The target was the basic phospholipase A2 homolog MitTx-beta of Micrurus tener tener: NLNQFRLMIKCTNDRVWADFVDYGCYCVARDSNTPVDDLDRCCQAQKQCYDEAVKVHGCKPLVMFYSFECRYLASDLDCSGNNTKCRNFVCNCDRTATLCILTATYNRNNHKIDPSRCQ

The starting binder was a nanobody of 123 residues: EVQLVESGGGLVQPGGSLRLSCAASGFTVSESVMYWVRQAPGKGLEWVSEIRRYRGITKYADSVEGRFTISRDNAKNTLYLQMNSLRPEDTAVYYCAKLLPVTEPFQPPTLSRGQGTLVTVSS

The two are predicted to dock like this:
Amino acid sequence: NLNQFRLMIKCTNDRVWADFVDYGCYCVARDSNTPVDDLDRCCQAQKQCYDEAVKVHGCKPLVMFYSFECRYLASDLDCSGNNTKCRNFVCNCDRTATLCILTATYNRNNHKIDPSRCQ
Amino acid sequence: EVQLVESGGGLVQPGGSLRLSCAASGFTVSESVMYWVRQAPGKGLEWVSEIRRYRGITKYADSVEGRFTISRDNAKNTLYLQMNSLRPEDTAVYYCAKLLPVTEPFQPPTLSRGQGTLVTVSS
Repeated sequence: NLNQFRLMIKCTNDRVWADFVDYGCYCVARDSNTPVDDLDRCCQAQKQCYDEAVKVHGCKPLVMFYSFECRYLASDLDCSGNNTKCRNFVCNCDRTATLCILTATYNRNNHKIDPSRCQ
Repeated sequence: EVQLVESGGGLVQPGGSLRLSCAASGFTVSESVMYWVRQAPGKGLEWVSEIRRYRGITKYADSVEGRFTISRDNAKNTLYLQMNSLRPEDTAVYYCAKLLPVTEPFQPPTLSRGQGTLVTVSS
């Protein structure tokens, strides 16, 4: 669930979790039509990954728990271990989003934007 | 286009020092997670050091901690590796690298790297 995602962000990023909540149109775990920048596109991809987890695998990404290892390198997130198929899939949704966010520029002007911009 | 150009390699005796430089263009070094990686003859890529975005938290492989220092000059958009107390086992081609976006689930992280600079530590 989003608590594990928050811990991934905390472990890999130099920004606080609050900076990502309500970022753009998609961050975090929101559905919309148009991402506002590359960081928002990372969150769009995460939402699509969650939709696949629900539709194809019957998973509950926002409720279920998974485990991960955050090694000392920012890029070294590990979803292996005793995870079920759902836990592994949802963990990898969040891992992919976290790594994507690590490569994207954070634009202050895109935090808590007017919802009318997300049509 | 992202470009990374390493320099500063050469032949040095054990116990010596070298400073490697990496000139970056097409992106901002301080907004990226940056790496030094190396490849010894006949071996795979080995992680050496990492500097994180913005605040610049640094990380080092155990084999180099205390001897190597990663740094950056944001005004010059340049990454550095100061190598002290060099040993023959540090002989390798050293690459500056930037983390590339991961676009697919289960995709391993990949790096964009330069051509490398050879460091030879020998008597």

The site combined a helical face of the target, including Phe89, Asn92, Thr96 and Leu102, with loops around Asp14 and from Tyr72 to Ser75. The binder's CDR3 lay mainly along the helical face, and its CDR2 reached the loops. Numbering is sequential along each chain and follows no antibody scheme.

All structures and binding effects described here were predicted by computation, not measured. Each design added swaps to the best sequence so far, called the template.

With I57Y+K59L+L100T in place, predicted binding was far weaker than for the template. Binder Lys59 had rested against target Tyr72, while binder Ile57 and Leu100 had only grazed the site. No reliable pose emerged, so the loss could not be traced to one swap.

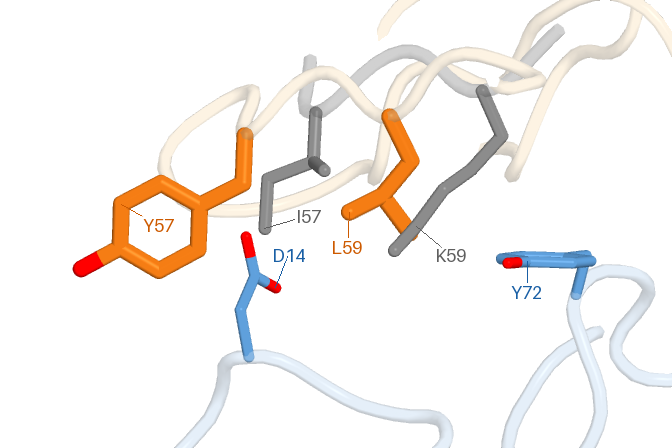
I57Y and K59L near target Asp14 and Tyr72, with old side chains gray, new ones orange and target residues blue. Dashes in these pictures mark polar contacts in a single prediction; the discussion ignores those that don't recur across predictions.

On introducing R53G+P109V+T110S, affinity was expected to decrease slightly. Binder Arg53 had hydrogen-bonded to target Asn13 and the backbone of Ile101, Leu102 and Ala104, whereas glycine merely brushed Asp14. Binder Val109 kept proline's contact with target Ser75 and added Asp76; position 110 made no lasting contact. The small penalty suggested that the arginine's bonds were dispensable or partly compensated.

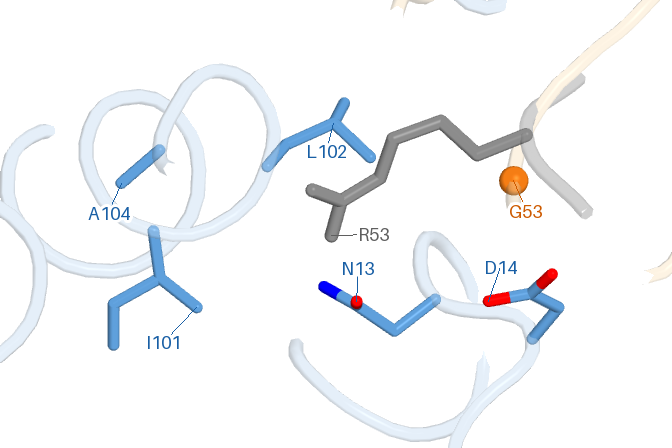
R53G with target Asn13, Asp14 and Leu102.

Binding was modelled for E50M+K59D+L99Y, which hurt it severely. Binder Glu50 had bonded to the backbone of target Ala74, and binder Leu99 had nestled among target Ser75, Leu102 and Thr103. Losing the carboxylate or crowding the leucine's niche could have been responsible, but no dependable complex was available to show it.

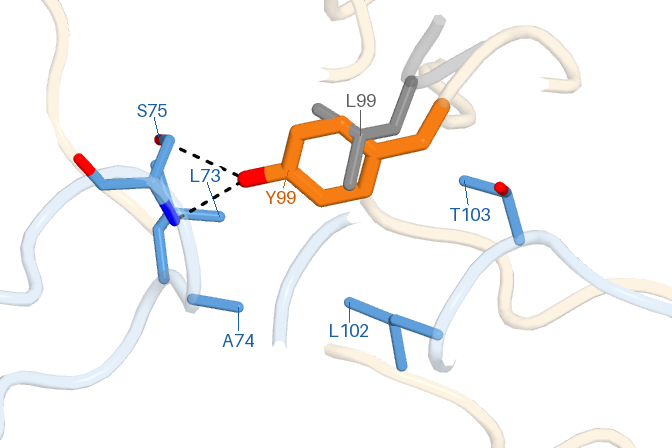
L99Y among target Ser75, Leu102 and Thr103.

Variant E104S+F106N was predicted to be a badly compromised binder. Binder Glu104 had scarcely reached target Thr96, but Phe106 had lain against target Phe89 and Asn92. Removal of the ring seemed the likelier cause, although the variant could not be placed with confidence.

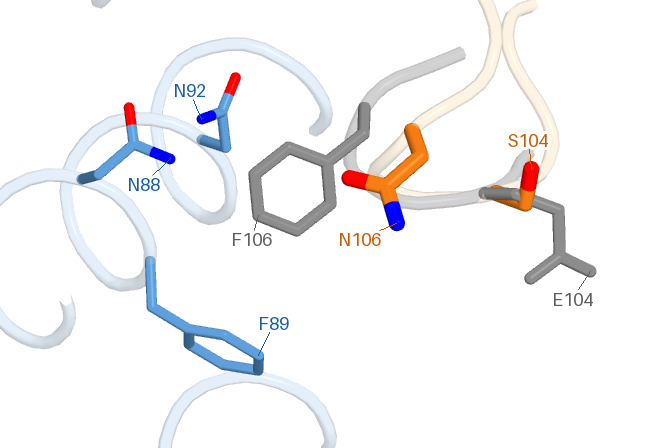
F106N and E104S, with target Asn88, Phe89 and Asn92.

With R55V+F106Y in place, computed binding was weaker than for the template. Binder Val55 made closer contact with target Asp14 than arginine had, while Tyr106 kept target Asn92 but lost Phe89. Either the lost aromatic contact or the removal of a positive charge near an aspartate might have been costly.

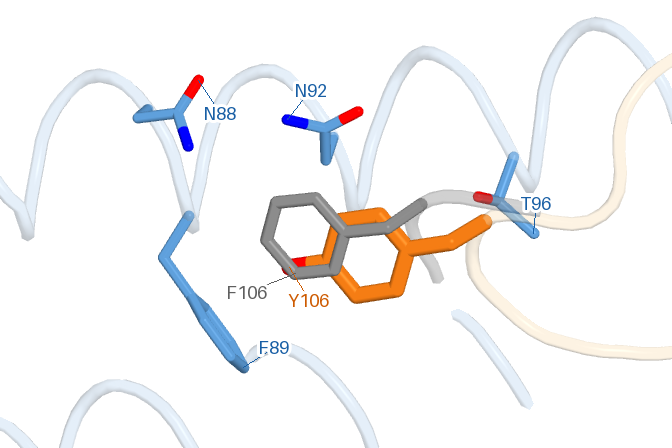
F106Y beside target Phe89 and Asn92.

Given L100G+E104Y, affinity was expected to fall sharply. The original binder residues had only skimmed target Thr103 and Thr96, so their contacts did not explain the result, and no trustworthy pose was found. Glycine may have loosened CDR3.

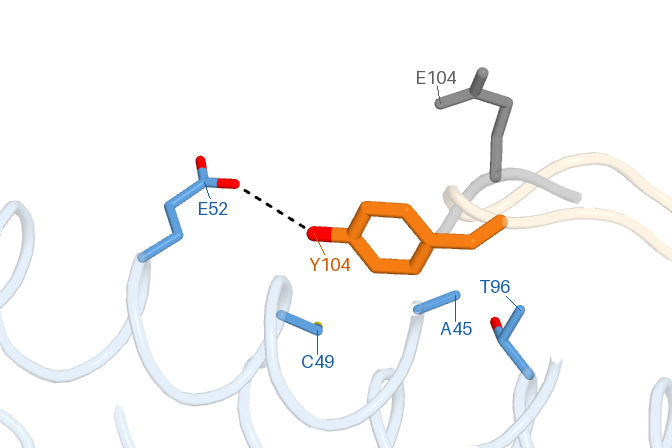
E104Y near target Cys49, Glu52 and Thr96.

Binding was computed for E104T+P109V+L111Y, which helped it. The backbone of binder Thr104 bonded to target Thr96, Val109 met target Asp76 in place of Ser75, and Tyr111 bonded to the backbone of target Ala74, where leucine had made no stable contact. Binder Trp47 lost touch with target Tyr72. The added hydrogen bonds plausibly outweighed that loss, though no swap could be credited alone. This design became the template.

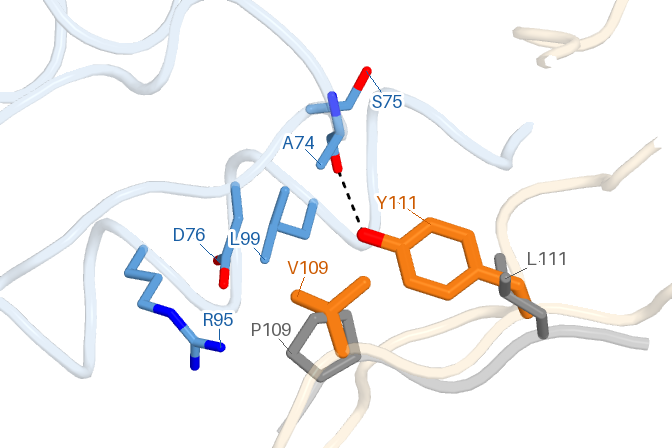
P109V and L111Y with target Ala74, Ser75 and Asp76.

Variant R53D+P105Q+V109R behaved in the prediction as a poorer binder. Binder Asp53 gave up the arginine's hydrogen bonds and set a negative charge close to target Asp14, a likely source of repulsion. Binder Gln105 and Arg109 added contacts with target Thr96 and Leu99, respectively, but the backbone bond to Thr96 disappeared.

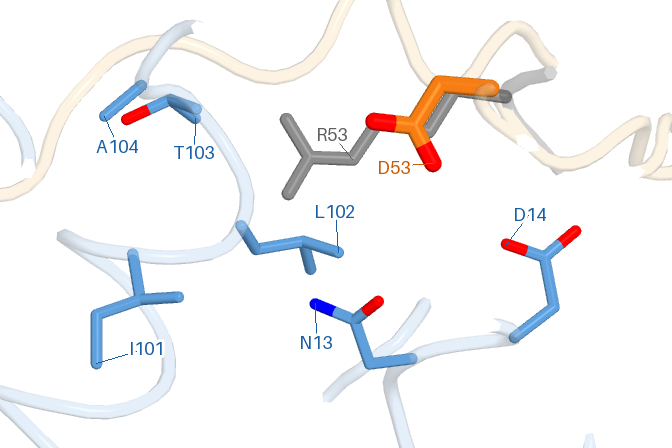
R53D near target Asn13, Asp14 and Leu102.

With R53Q+T104E in place, predicted binding was stronger than for the template. Binder Gln53, polar but neutral, retained a bond to the backbone of target Leu102. The restored Glu104 kept the bond to target Thr96, which used the binder's main chain. Elsewhere, binder Glu31 and Gly56 gained bonds to target Thr105 and Asp14, and Trp47 regained target Tyr72. The shorter residue at 53 may have let the neighbouring loops settle. Both swaps were carried forward.

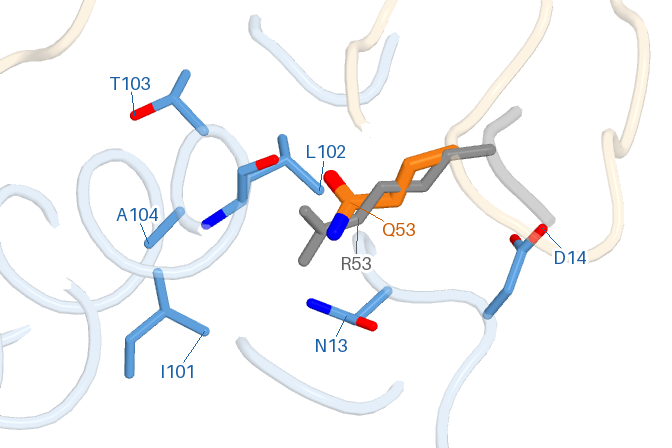
R53Q beside target Asp14, Leu102 and Ala104.

On introducing V33W+G56R, affinity was expected to drop steeply. Binder Val33 had sat against target Leu102, and the Gly56 backbone had bonded to target Asp14. Bulky replacements probably obstructed one or both close approaches, though there was no credible pose to inspect.

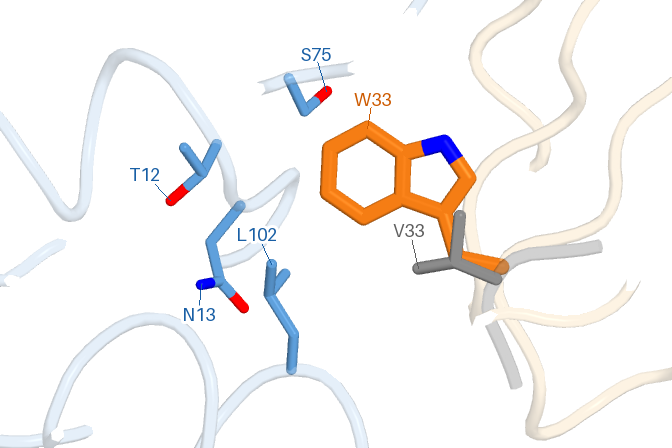
V33W with target Thr12, Asn13, Ser75 and Leu102.

Binding was modelled for R52I+F106N, which hurt it greatly. Binder Arg52 had bridged two target segments through the backbone of Cys11 and Tyr72; isoleucine, whose side chain donates no hydrogen bonds, leaned on Asp14 instead. Binder Asn106 bonded to target Asn92 but abandoned Phe89. Either loss could have mattered.

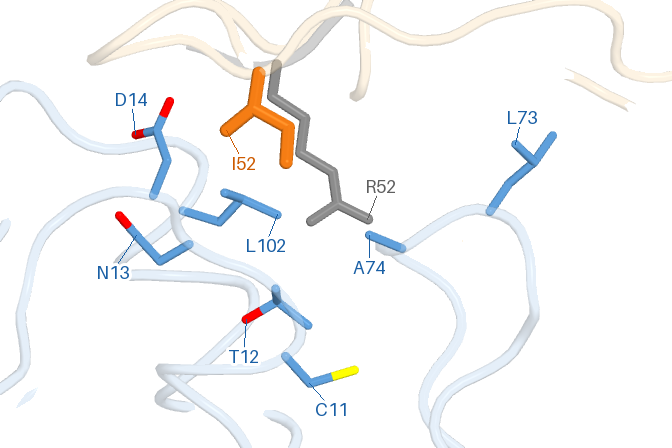
R52I among target Cys11, Asp14 and Ala74.

Variant R52H+V109A was predicted to bind about as well as the template, which was retained. Binder His52 bonded to the backbone of target Thr12 and touched Asp14, while binder Lys59 took over a bond to target Cys11. The small Ala109 lost contact with target Ser75. Arginine at 52 thus appeared replaceable when other polar contacts filled in.

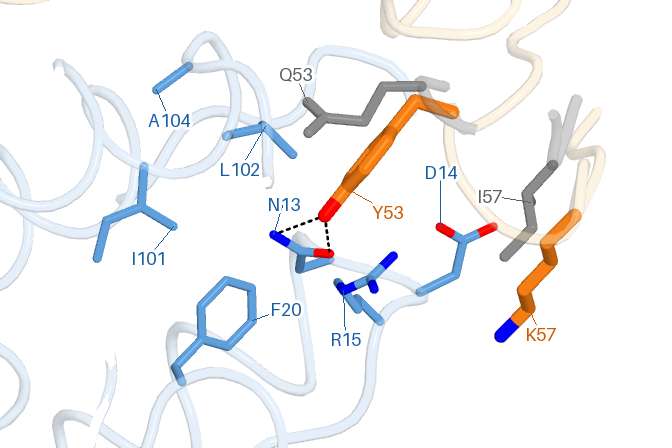
R52H near target Cys11, Thr12, Asp14 and Tyr72.

With Q53Y+I57K+F106Q in place, modelled binding was weaker than for the template. Binder Tyr53 exchanged the bond to target Leu102 for one to Asn13, and Lys57 kept its backbone bond to target Asp14 without isoleucine's packing. Binder Gln106 bonded to target Asn88 but left Phe89, suggesting again that an amide was a poor substitute for the ring.

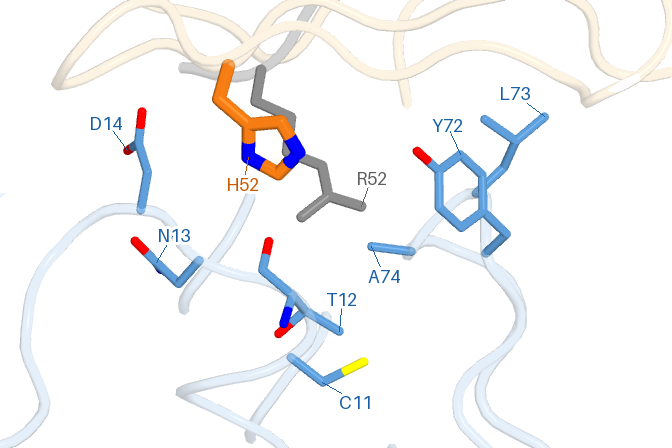
Q53Y and I57K with target Asn13, Asp14 and Leu102.

Given Q53R+F106N+Y111F, affinity was expected to decrease greatly. Binder Arg53 recovered its bonds to the target backbone, but the bonds from binder Glu31 and Gly56 vanished, as they had earlier arrived with glutamine. Binder Asn106 hardly reached the helix, and Phe111 lacked the hydroxyl that in the template bonded to target Ser75. The penalty may have been shared.

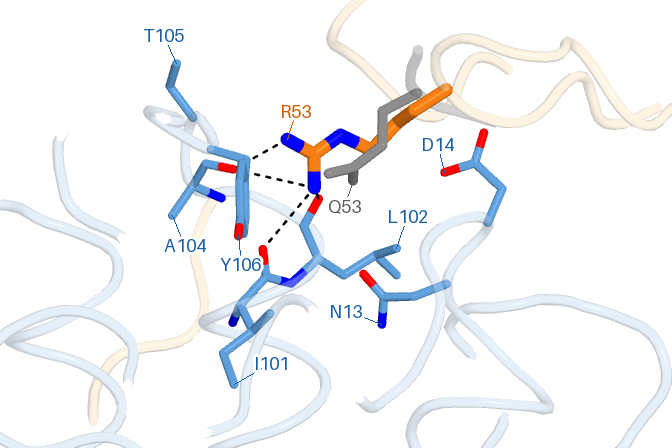
Q53R beside target Ile101, Leu102 and Ala104.

Binding was computed for E104Y+F106Y, which hurt it slightly. Binder Tyr104 preserved the backbone bond to target Thr96, and Tyr106 this time held both target Phe89 and Asn92 while bonding to Asn88. The small cost may have arisen elsewhere, since binder Glu31 and Trp47 let go of target Thr105 and Tyr72. The mild effect with Tyr104 also cast suspicion on L100G in the earlier pairing, although the template had since changed.

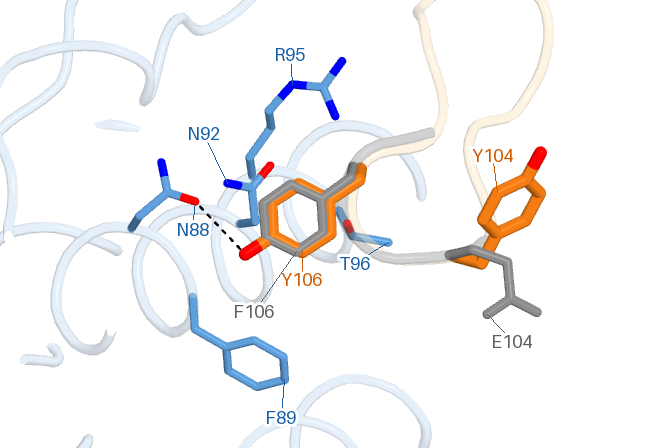
F106Y and E104Y with target Asn88, Phe89, Asn92 and Thr96.

Variant P101R+F106N was predicted to be a far poorer binder. Where proline had only grazed target Thr103, binder Arg101 lay against Cys100 and Thr103 and formed a salt bridge with target Asp38. Binder Asn106 again traded ring packing for a bond to target Asn92. The salt bridge apparently could not repay that loss, or removing proline carried its own cost in loop rigidity.

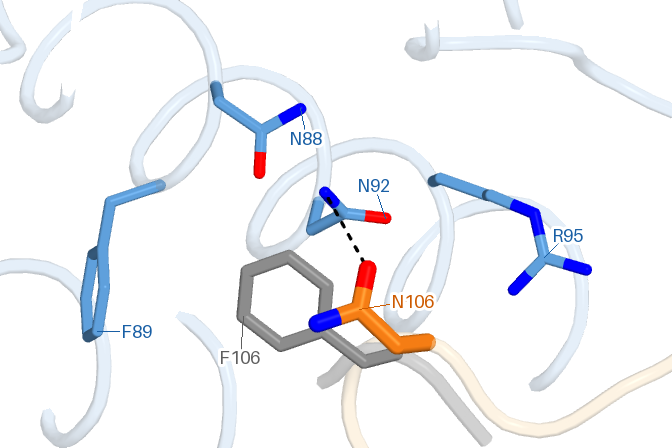
F106N near target Phe89, Asn92 and Arg95.

With E104T+T110S in place, predicted binding was slightly stronger than for the template. Binder Thr104 made the same backbone bond to target Thr96 as glutamate, and position 110 still had no steady partner, so the contacts left the gain unexplained. Both swaps were kept.

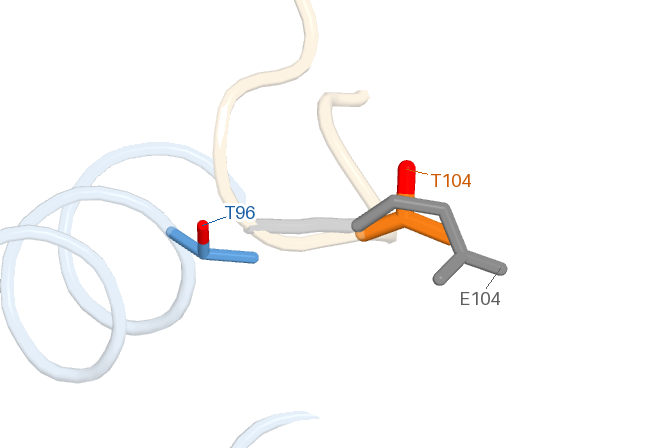
E104T beside target Thr96.

This last design was the best overall, differing from the start by R53Q+E104T+P109V+T110S+L111Y. It was predicted to bind far better than the starting nanobody, with moderate confidence in the modelled interface.

Its sequence was: EVQLVESGGGLVQPGGSLRLSCAASGFTVSESVMYWVRQAPGKGLEWVSEIRQYRGITKYADSVEGRFTISRDNAKNTLYLQMNSLRPEDTAVYYCAKLLPVTTPFQPVSYSRGQGTLVTVSS

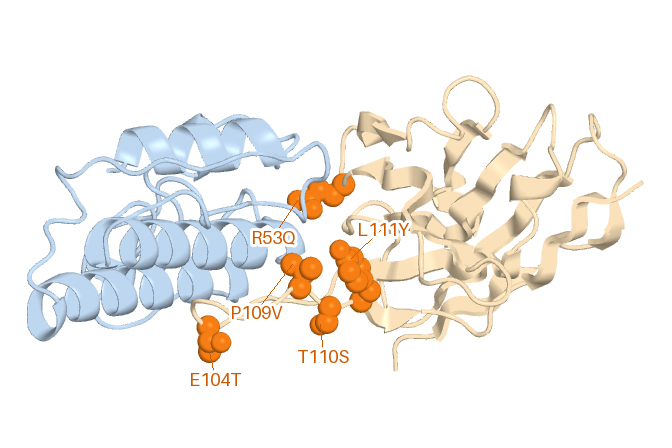
The final complex, with the target pale blue, the binder pale orange and side chains changed from the start as orange spheres.

On the helical face, the predictions favored an aromatic ring at binder position 106, preferably phenylalanine, against target Phe89 and Asn92. Every design that replaced it fared worse, although always alongside other swaps. Compact hydrophobic residues at binder positions 33 and 99 covered target Leu102, while position 104 engaged target Thr96 through its backbone and accepted several side chains. Toward the loops, the favored binder offered hydrogen-bonding groups: Glu50, arginine or histidine at 52, a neutral Gln53 and the hydroxyl of Tyr111, with the backbone of residues 55 to 57 lying close to target Asp14.

The predictions argued against an acidic residue near target Asp14, an amide at binder position 106 and, less certainly, added bulk at 33, 56 or 99 or the loss of Leu100. New polar contacts did not make up the deficit in any design that gave up the ring at 106.